Mutations in a nanobody designed against a DUF5615 domain-containing protein

Target, DUF5615 domain-containing protein: MRFLVDAQLPPALARYLSSAGHQAEHVYDIGLAAASDRIIWNYAVSNHAAIFTKDEDFVSMVGTSADAPPIVWVRVGNIGKQALLTWIEPMMARIISEIEAGEKLIEIT

Starting nanobody, numbered sequentially along the chain: QLQLVESGGGLVQAGGSMRLSCAASRNIKVAEMGWHRQAPGKQRELVAKIIFSYTSYADSVKGRFTISRDNTKNTVYLQMNSLKVEDTAVYYCAAGDLLDGEDYWGQGTQVTVSS

A model of the two together, with the target as the first chain:
């Protein structure tokens, strides 16, 4: 599966997703770290990528497009990179299943 | 500053089994751990890798080799069954630390499969 990790989440998340057999990029890897949400959204649509983000800006955009990319909305406070990966890992099977079922907003808390 | 030390290599007859171990000097919980091998005159190739519960194998070893890890011992294993002469190589433990993005390598252990 293809993922784009937004700037509020660490590059370690993209490395994890790639290690687990996905095609994952962090916005830093593709030169979009300072890009607007619209530019990041358009990149994800063009590349058929789901977006991992902590911000609700993408959540508000989901309802405006028939071809919206899946948005994985990470609703956790400030935690370290290791704790974040350990917390996300057991949720990945559910996240993938919901994306494959056509869900456009996957909220994880 | 992650050190990896392989053990368990040696001589084994074709059709036999062998288990390799890789001891890490610190926590490997959020590291992609893997085994690579290099036969004489060939390029180093990925054999198996593991991150959390996800595993991946080279086609040439699927069904014969099993990678596993024990995070409480900071140790990764490669169980090699139904060994073939073409499995003869130096086997290297590797770690890709997800937190710092750095790669680490052991010094390797020789596996020789005799016919």
């Amino acid at each position: 599966m293809r993922f784009l990790v937004d700037a509020q989440l660490p590059p370690a998340l993209a490395r994890y997703l790639s290690s687990a057999g996905h095609q994952a990029e962090h916005v830093y890897d593709i030169g979009l770290a300072a890009a607007s949400d619209r530019i990041i959204w358009n990149y994800a649509v063009s590349n058929h990528a789901a977006i991992f983000t902590k911000d609700e800006d993408f959540v508000s955009m989901v309802g405006t497009s028939a071809d919206a990319p899946p948005i994985v909305w990470v609703r956790v406070g400030n935690i370290g990179k290791q704790a974040l990966l350990t917390w996300i890992e057991p949720m990945m099977a559910r996240i993938i299943s919901e994306i494959e079922a056509g869900e456009k907003l996957i909220e994880i808390t | 500053q992650l050190q990896l030390v392989e053990s368990g290599g040696g001589l084994v007859q074709a059709g036999g089994s062998m288990r390799l171990s890789c001891a890490a000097s610190r926590n490997i919980k959020v590291a992609e751990m893997g085994w690579h091998r290099q036969a004489p005159g060939k390029q180093r190739e990925l054999v198996a890798k593991i991150i959390f519960s996800y595993t991946s194998y080279a086609d040439s070893v699927k069904g014969r080799f099993t990678i596993s890890r024990d995070n409480t011992k900071n140790t990764v294993y490669l169980q090699m069954n139904s060994l073939k002469v073409e499995d003869t190589a130096v086997y290297y433990c590797a770690a890709g630390d997800l937190l710092d993005g750095e790669d680490y390598w052991g010094q390797g252990t020789q596996v020789t499969v005799s016919s």

All structures and outcomes were computed rather than measured, and real binding may differ.

Trial 1. The variant with binder leucine 99 changed to lysine behaved as a severely compromised binder in the prediction. In CDR3, Leu99 had rested against target Lys81 and Gln82 and made a backbone hydrogen bond to target Arg15. The variant could not be placed reliably, perhaps because a positive charge had replaced a nonpolar side chain beside two basic residues.

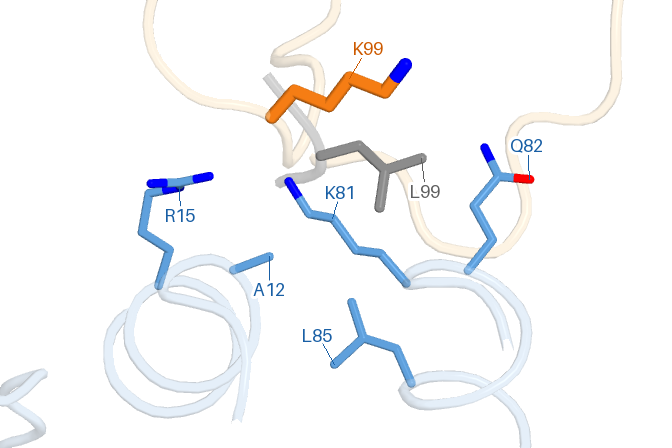
Leucine 99 to lysine, with the old side chain gray, the new one orange, and target residues including Arg15, Lys81 and Gln82 blue. Here and below, any dashes link polar atoms that lie close in one sampled model; the text goes by what most predictions agree on, which may be fewer bonds.

Trial 2. With binder lysine 29 changed to arginine, recognition of the target was expected to continue essentially unaltered. This CDR1 lysine had only grazed target Gln82 and Thr86, and arginine kept the charge without forming a lasting contact. The starting design remained the parent sequence.

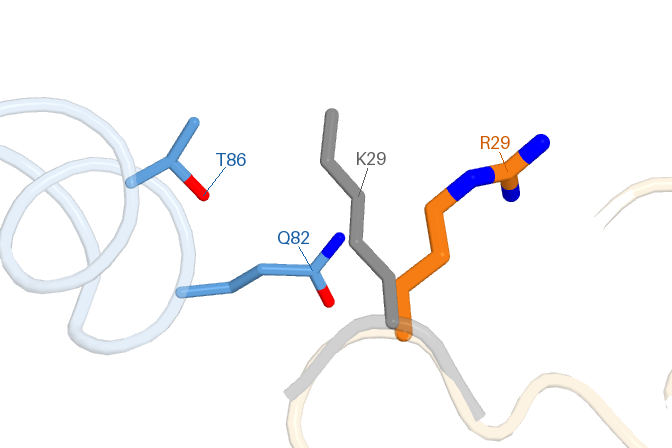
Lysine 29 to arginine, with target Gln82 and Thr86.

Trial 3. When the binder underwent tyrosine 54 to leucine, leucine 98 to serine and glycine 101 to arginine, the complex was predicted to form far less readily. Tyr54 in CDR2 had lain against target Ser19 and Ala20. In CDR3, Leu98 had covered target Arg15, Tyr16 and Leu85, while Gly101 had brushed Arg15. No dependable binding mode emerged, and both lost packing and charge repulsion were plausible causes.

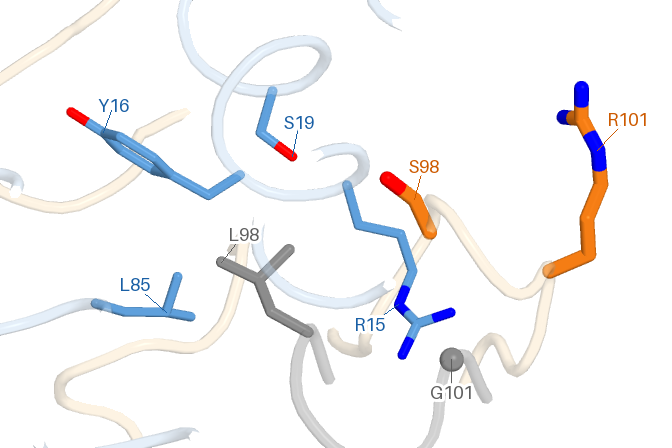
Leucine 98 to serine and glycine 101 to arginine, overlaid on the parent pose, with target Arg15, Tyr16 and Leu85.

Trial 4. Binder glycine 101 to tyrosine gave a variant likely to bind much more loosely than the parent sequence. Glycine's marginal contact with target Arg15 did not explain this, and the variant's placement was uncertain. The loop may have needed glycine's small size or backbone freedom.

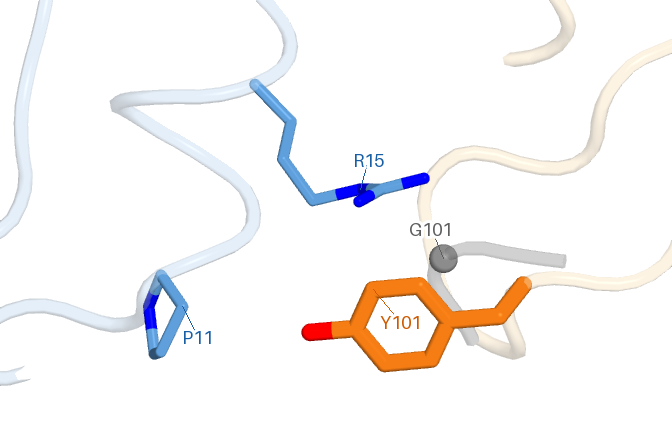
Glycine 101 to tyrosine, with target Pro11 and Arg15.

Trial 5. The binder mutations tyrosine 54 to threonine and leucine 98 to aspartate greatly reduced predicted affinity, leaving no well-defined complex. Aspartate could in principle pair with target Arg15, but probably could not replace leucine's hydrophobic contact with target Tyr16 and Leu85. Removing the Tyr54 ring may also have contributed.

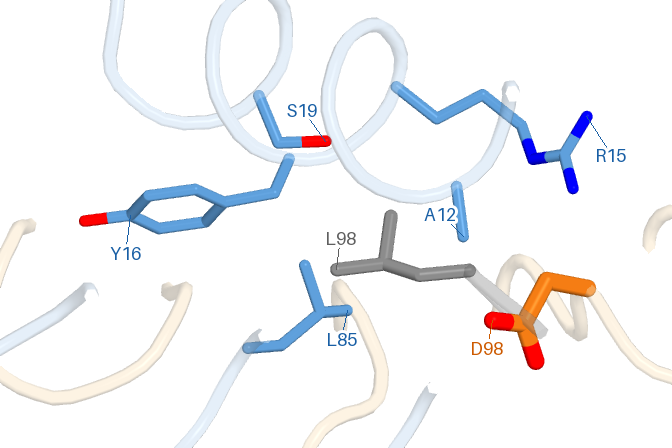
Leucine 98 to aspartate, overlaid on the parent pose, with target Arg15, Tyr16 and Leu85.

Trial 6. The variant combining binder isoleucine 51 to tyrosine, phenylalanine 52 to tyrosine and leucine 98 to aspartate was modelled as a much poorer binder. In CDR2, Ile51 had contacted target Tyr16 and Ser19, and Phe52 had contacted target Tyr16, Leu85 and Glu89. All three mutations added polarity around Tyr16, a possible reason why the variant found no clear orientation.

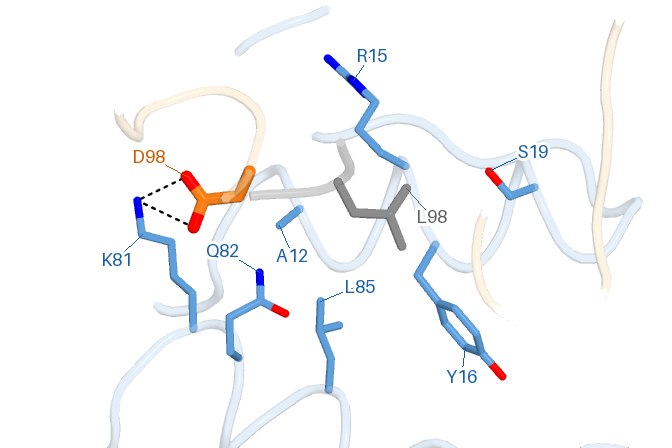
Leucine 98 to aspartate, with surrounding target residues including Arg15, Tyr16 and Leu85.

Trial 7. With binder isoleucine 51 to arginine, leucine 98 to phenylalanine and leucine 99 to glutamine, recognition was expected to deteriorate sharply. Aliphatic side chains that had met target Tyr16, Leu85 and Lys81 gave way to a charge, a ring and an amide. The resulting complex was too uncertain to interpret, and the effects could not be separated.

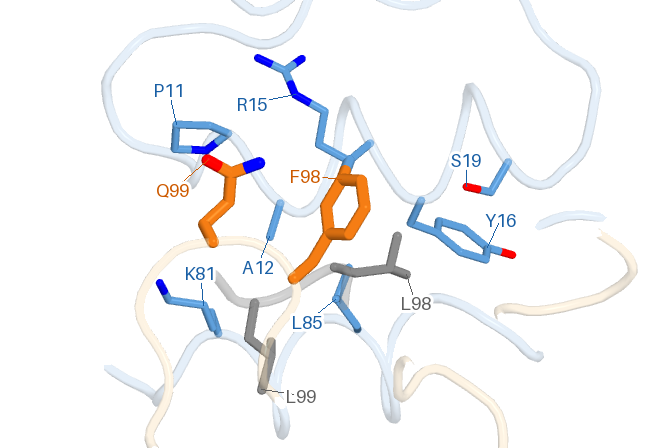
Leucine 98 to phenylalanine and leucine 99 to glutamine, with target Arg15, Tyr16, Lys81 and Leu85.

Trial 8. When the binder underwent glycine 96 to phenylalanine, the complex was predicted to form more readily. Gly96 in CDR3 had made no persistent contact, whereas the new ring lay against target Arg15. Aromatic rings associate favorably with arginine side chains, and this added surface probably explained the gain. The variant became the parent sequence.

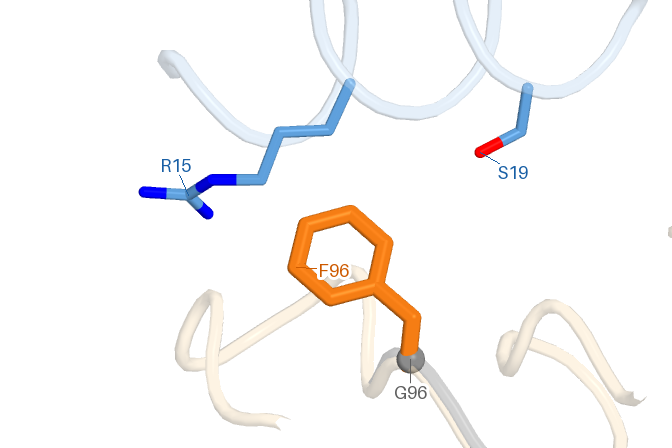
Glycine 96 to phenylalanine, with target Arg15 and Ser19.

Trial 9. Binder asparagine 27 to isoleucine with lysine 29 to arginine gave predicted binding on par with the parent sequence. These CDR1 positions lost their faint contacts with target Gln82 and Thr86. Elsewhere, binder Leu99 gained a backbone hydrogen bond to target Lys81, while binder Val30 lost contact with target Leu85. Neither mutation was kept.

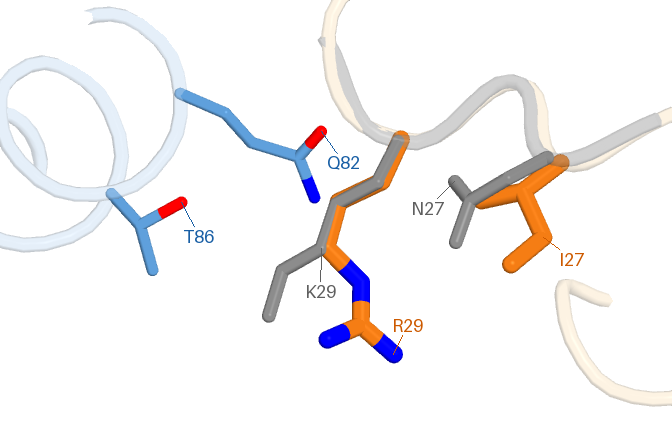
Asparagine 27 to isoleucine and lysine 29 to arginine, with target Gln82 and Thr86.

Trial 10. The binder mutation lysine 29 to glutamate reduced predicted affinity. Glutamate settled against target Thr86, which lysine had only skimmed, so the contacts did not account for the loss. The parent sequence was retained.

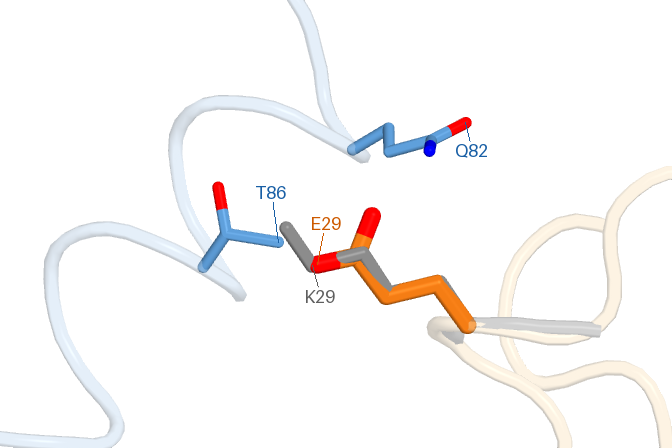
Lysine 29 to glutamate, with target Gln82 and Thr86.

Trial 11. The variant pairing binder lysine 29 to glutamate with isoleucine 51 to valine behaved as an improved binder in the prediction. Val51 kept the contacts with target Tyr16 and Ser19 and added Ala20, while Glu29 only brushed target Gln82 and Thr86. Binder Leu99 also gained a backbone hydrogen bond to target Lys81. Because glutamate alone had been unfavorable, the gain probably came from the smaller valine fitting better against the target helix. Both mutations entered the parent sequence.

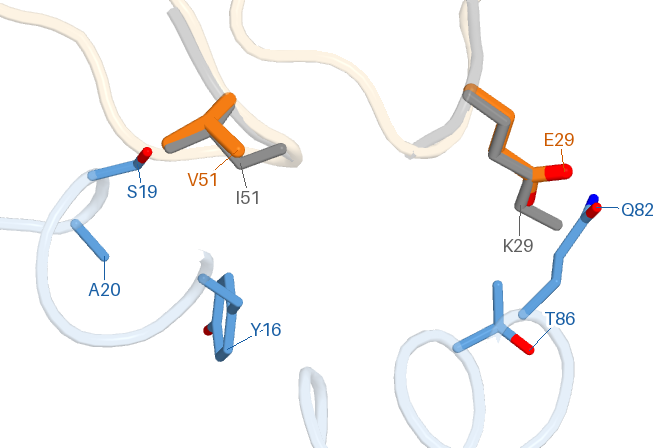
Isoleucine 51 to valine and lysine 29 to glutamate, with target Tyr16, Ser19, Ala20, Gln82 and Thr86.

Trial 12. With binder serine 53 changed to isoleucine, recognition was expected to deteriorate greatly. This CDR2 serine had hydrogen-bonded to target Glu89, which isoleucine, lacking a hydroxyl, scarcely reached. Binder Lys49 also lost its hydrogen bond to the backbone of target Ser19. Closer contact between binder Glu29 and target Thr86 apparently did not compensate.

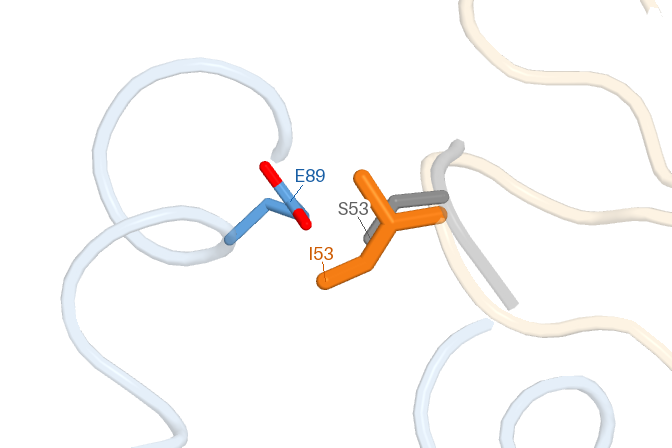
Serine 53 to isoleucine, with target Glu89.

Trial 13. When the binder underwent valine 30 to glutamine and glycine 101 to glutamine, the complex was predicted to form far less readily. Gln30 in CDR1 kept valine's contact with target Gln82 and added a hydrogen bond to Thr86, while Gln101 lay more fully against target Arg15. These added contacts did not explain the result, although it was consistent with the need for Gly101 suggested by trial 4.

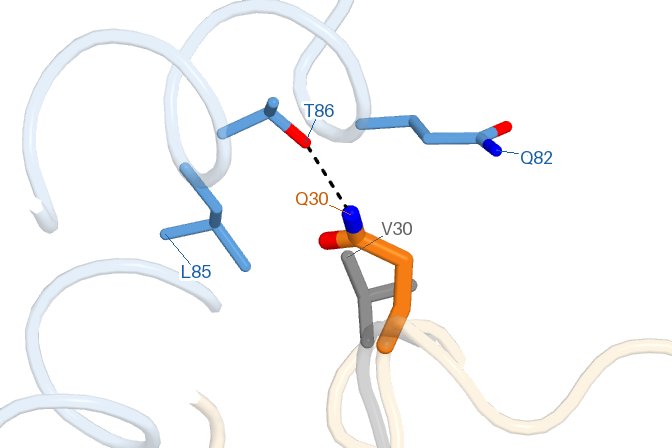
Valine 30 to glutamine, with target Gln82, Leu85 and Thr86.

Trial 14. Binder asparagine 27 to aspartate with leucine 99 to aspartate gave much looser modelled binding than the parent sequence. Asp27 gained only a glancing contact with target Gln82. Asp99 formed a salt bridge with target Lys81, but lost the backbone hydrogen bond to that residue and the packing against Gln82. Charge pairing thus appeared a poor substitute for leucine's fit, though the mutation was not tested alone.

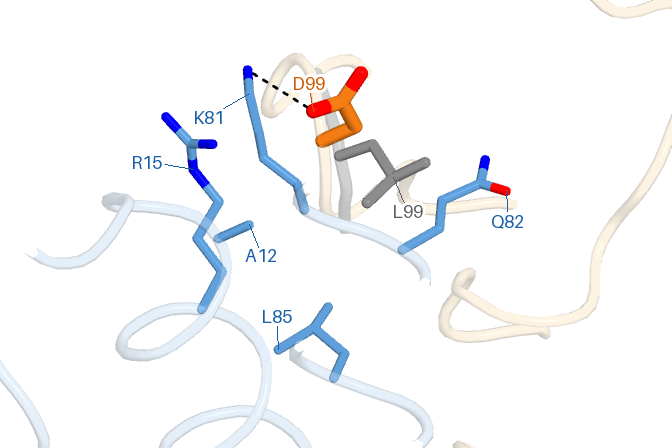
Leucine 99 to aspartate, with target Arg15, Lys81 and Gln82.

Trial 15. The binder mutations valine 30 to histidine, lysine 49 to asparagine and leucine 98 to methionine sharply reduced computed affinity. The original residues had engaged target Gln82, the Ser19 backbone and the patch around Tyr16, respectively. With no trustworthy placement of the variant, histidine's bulk, asparagine's shorter reach and methionine's different shape all remained possible causes.

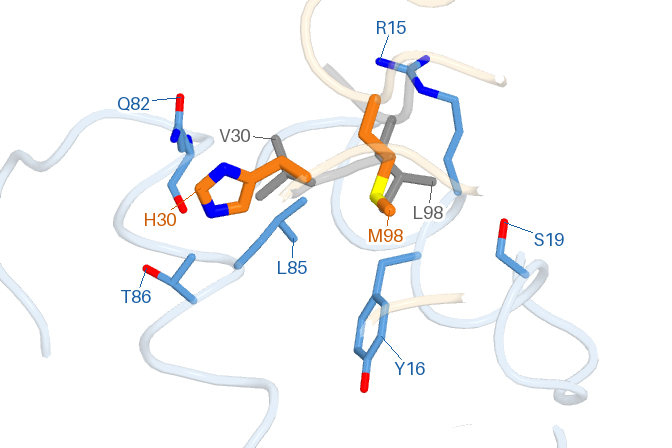
Leucine 98 to methionine and valine 30 to histidine, overlaid on the parent pose, with target Arg15, Tyr16, Gln82 and Leu85.

Trial 16. The variant with binder valine 30 to threonine, alanine 31 to tyrosine and glutamate 32 to aspartate was modelled as an improved binder. Within CDR1, Thr30 preserved valine's branched shape and its contact with target Gln82, and the shorter Asp32 preserved the hydrogen bond and packing with target Ser19. Position 31 made no stable contact before or after. The contacts therefore did not explain the gain, and no single mutation could be credited. All three entered the parent sequence.

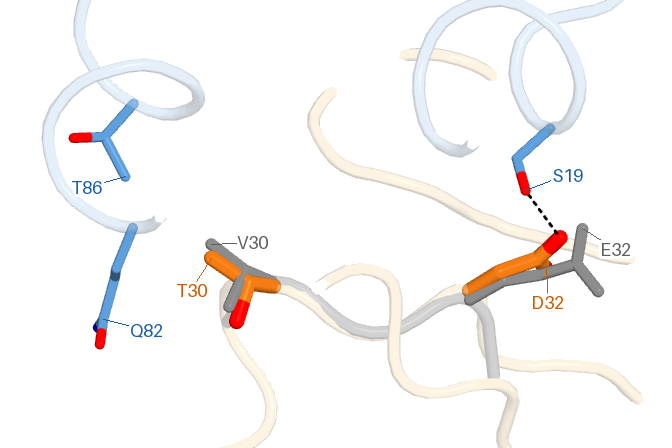
Valine 30 to threonine and glutamate 32 to aspartate, with target Ser19, Gln82 and Thr86.

Trial 17. With binder leucine 99 to arginine, aspartate 100 to asparagine and glycine 101 to alanine, recognition was expected to deteriorate severely. Leu99 had made backbone hydrogen bonds to target Arg15 and Lys81, and the other two residues had lightly touched Arg15. No reliable complex was obtained, possibly because a more positive, less flexible loop suited this basic surface poorly.

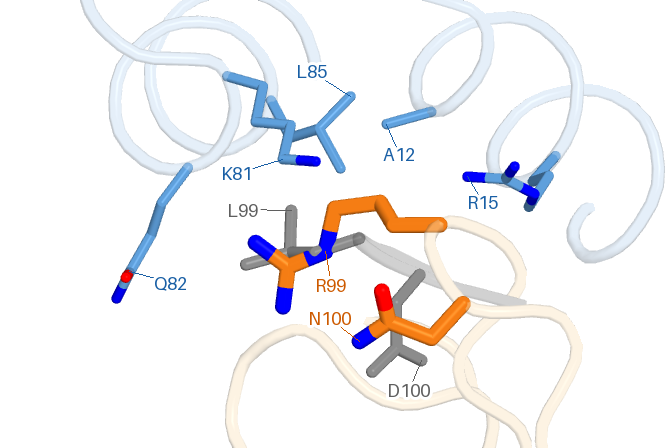
Leucine 99 to arginine and aspartate 100 to asparagine, overlaid on the parent pose, with target Arg15, Lys81 and Gln82.

The best design came from trial 16 and carried the new residues Glu29, Thr30, Tyr31, Asp32, Val51 and Phe96. It was predicted to bind far better than the starting nanobody, with a confidently modelled interface.

Final sequence: QLQLVESGGGLVQAGGSMRLSCAASRNIETYDMGWHRQAPGKQRELVAKIVFSYTSYADSVKGRFTISRDNTKNTVYLQMNSLKVEDTAVYYCAAFDLLDGEDYWGQGTQVTVSS

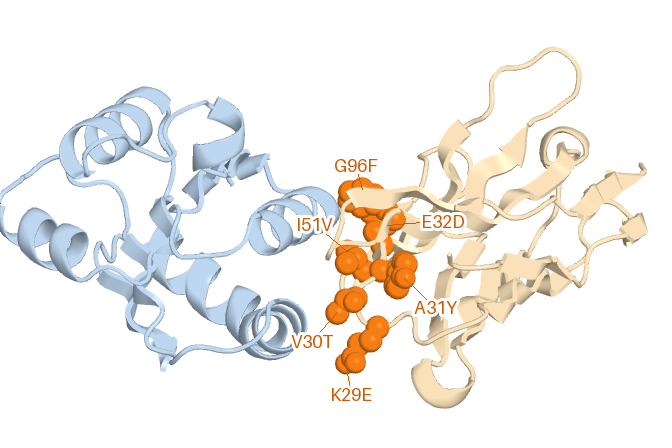
The final complex, with the target pale blue, the binder pale orange and side chains differing from the start as orange spheres.

Overall, the predictions favored a binder that covered target Arg15, Tyr16 and Leu85 with nonpolar side chains: aromatic Phe52 and Phe96, compact Val51, and Leu98. Binder Leu99 extended this surface to target Lys81 and Gln82, and both leucines supplied backbone hydrogen bonds. Around this core, the favored design placed a small hydroxyl at Ser53 for target Glu89, acidic Asp32 and long, basic Lys49 for target Ser19, a small branched residue at position 30 for target Gln82, and the Tyr54 ring against target Ala20 and Gly21.

The predictions argued against a charged or polar side chain at binder position 99, a bulky nonpolar one at 53, and replacement of Gly101 or Leu98, although Leu98 was only ever changed alongside other residues. They favored preserving the core and adding well-fitted packing beside it, whereas an extra salt bridge or hydrogen bond did not by itself signal a better design.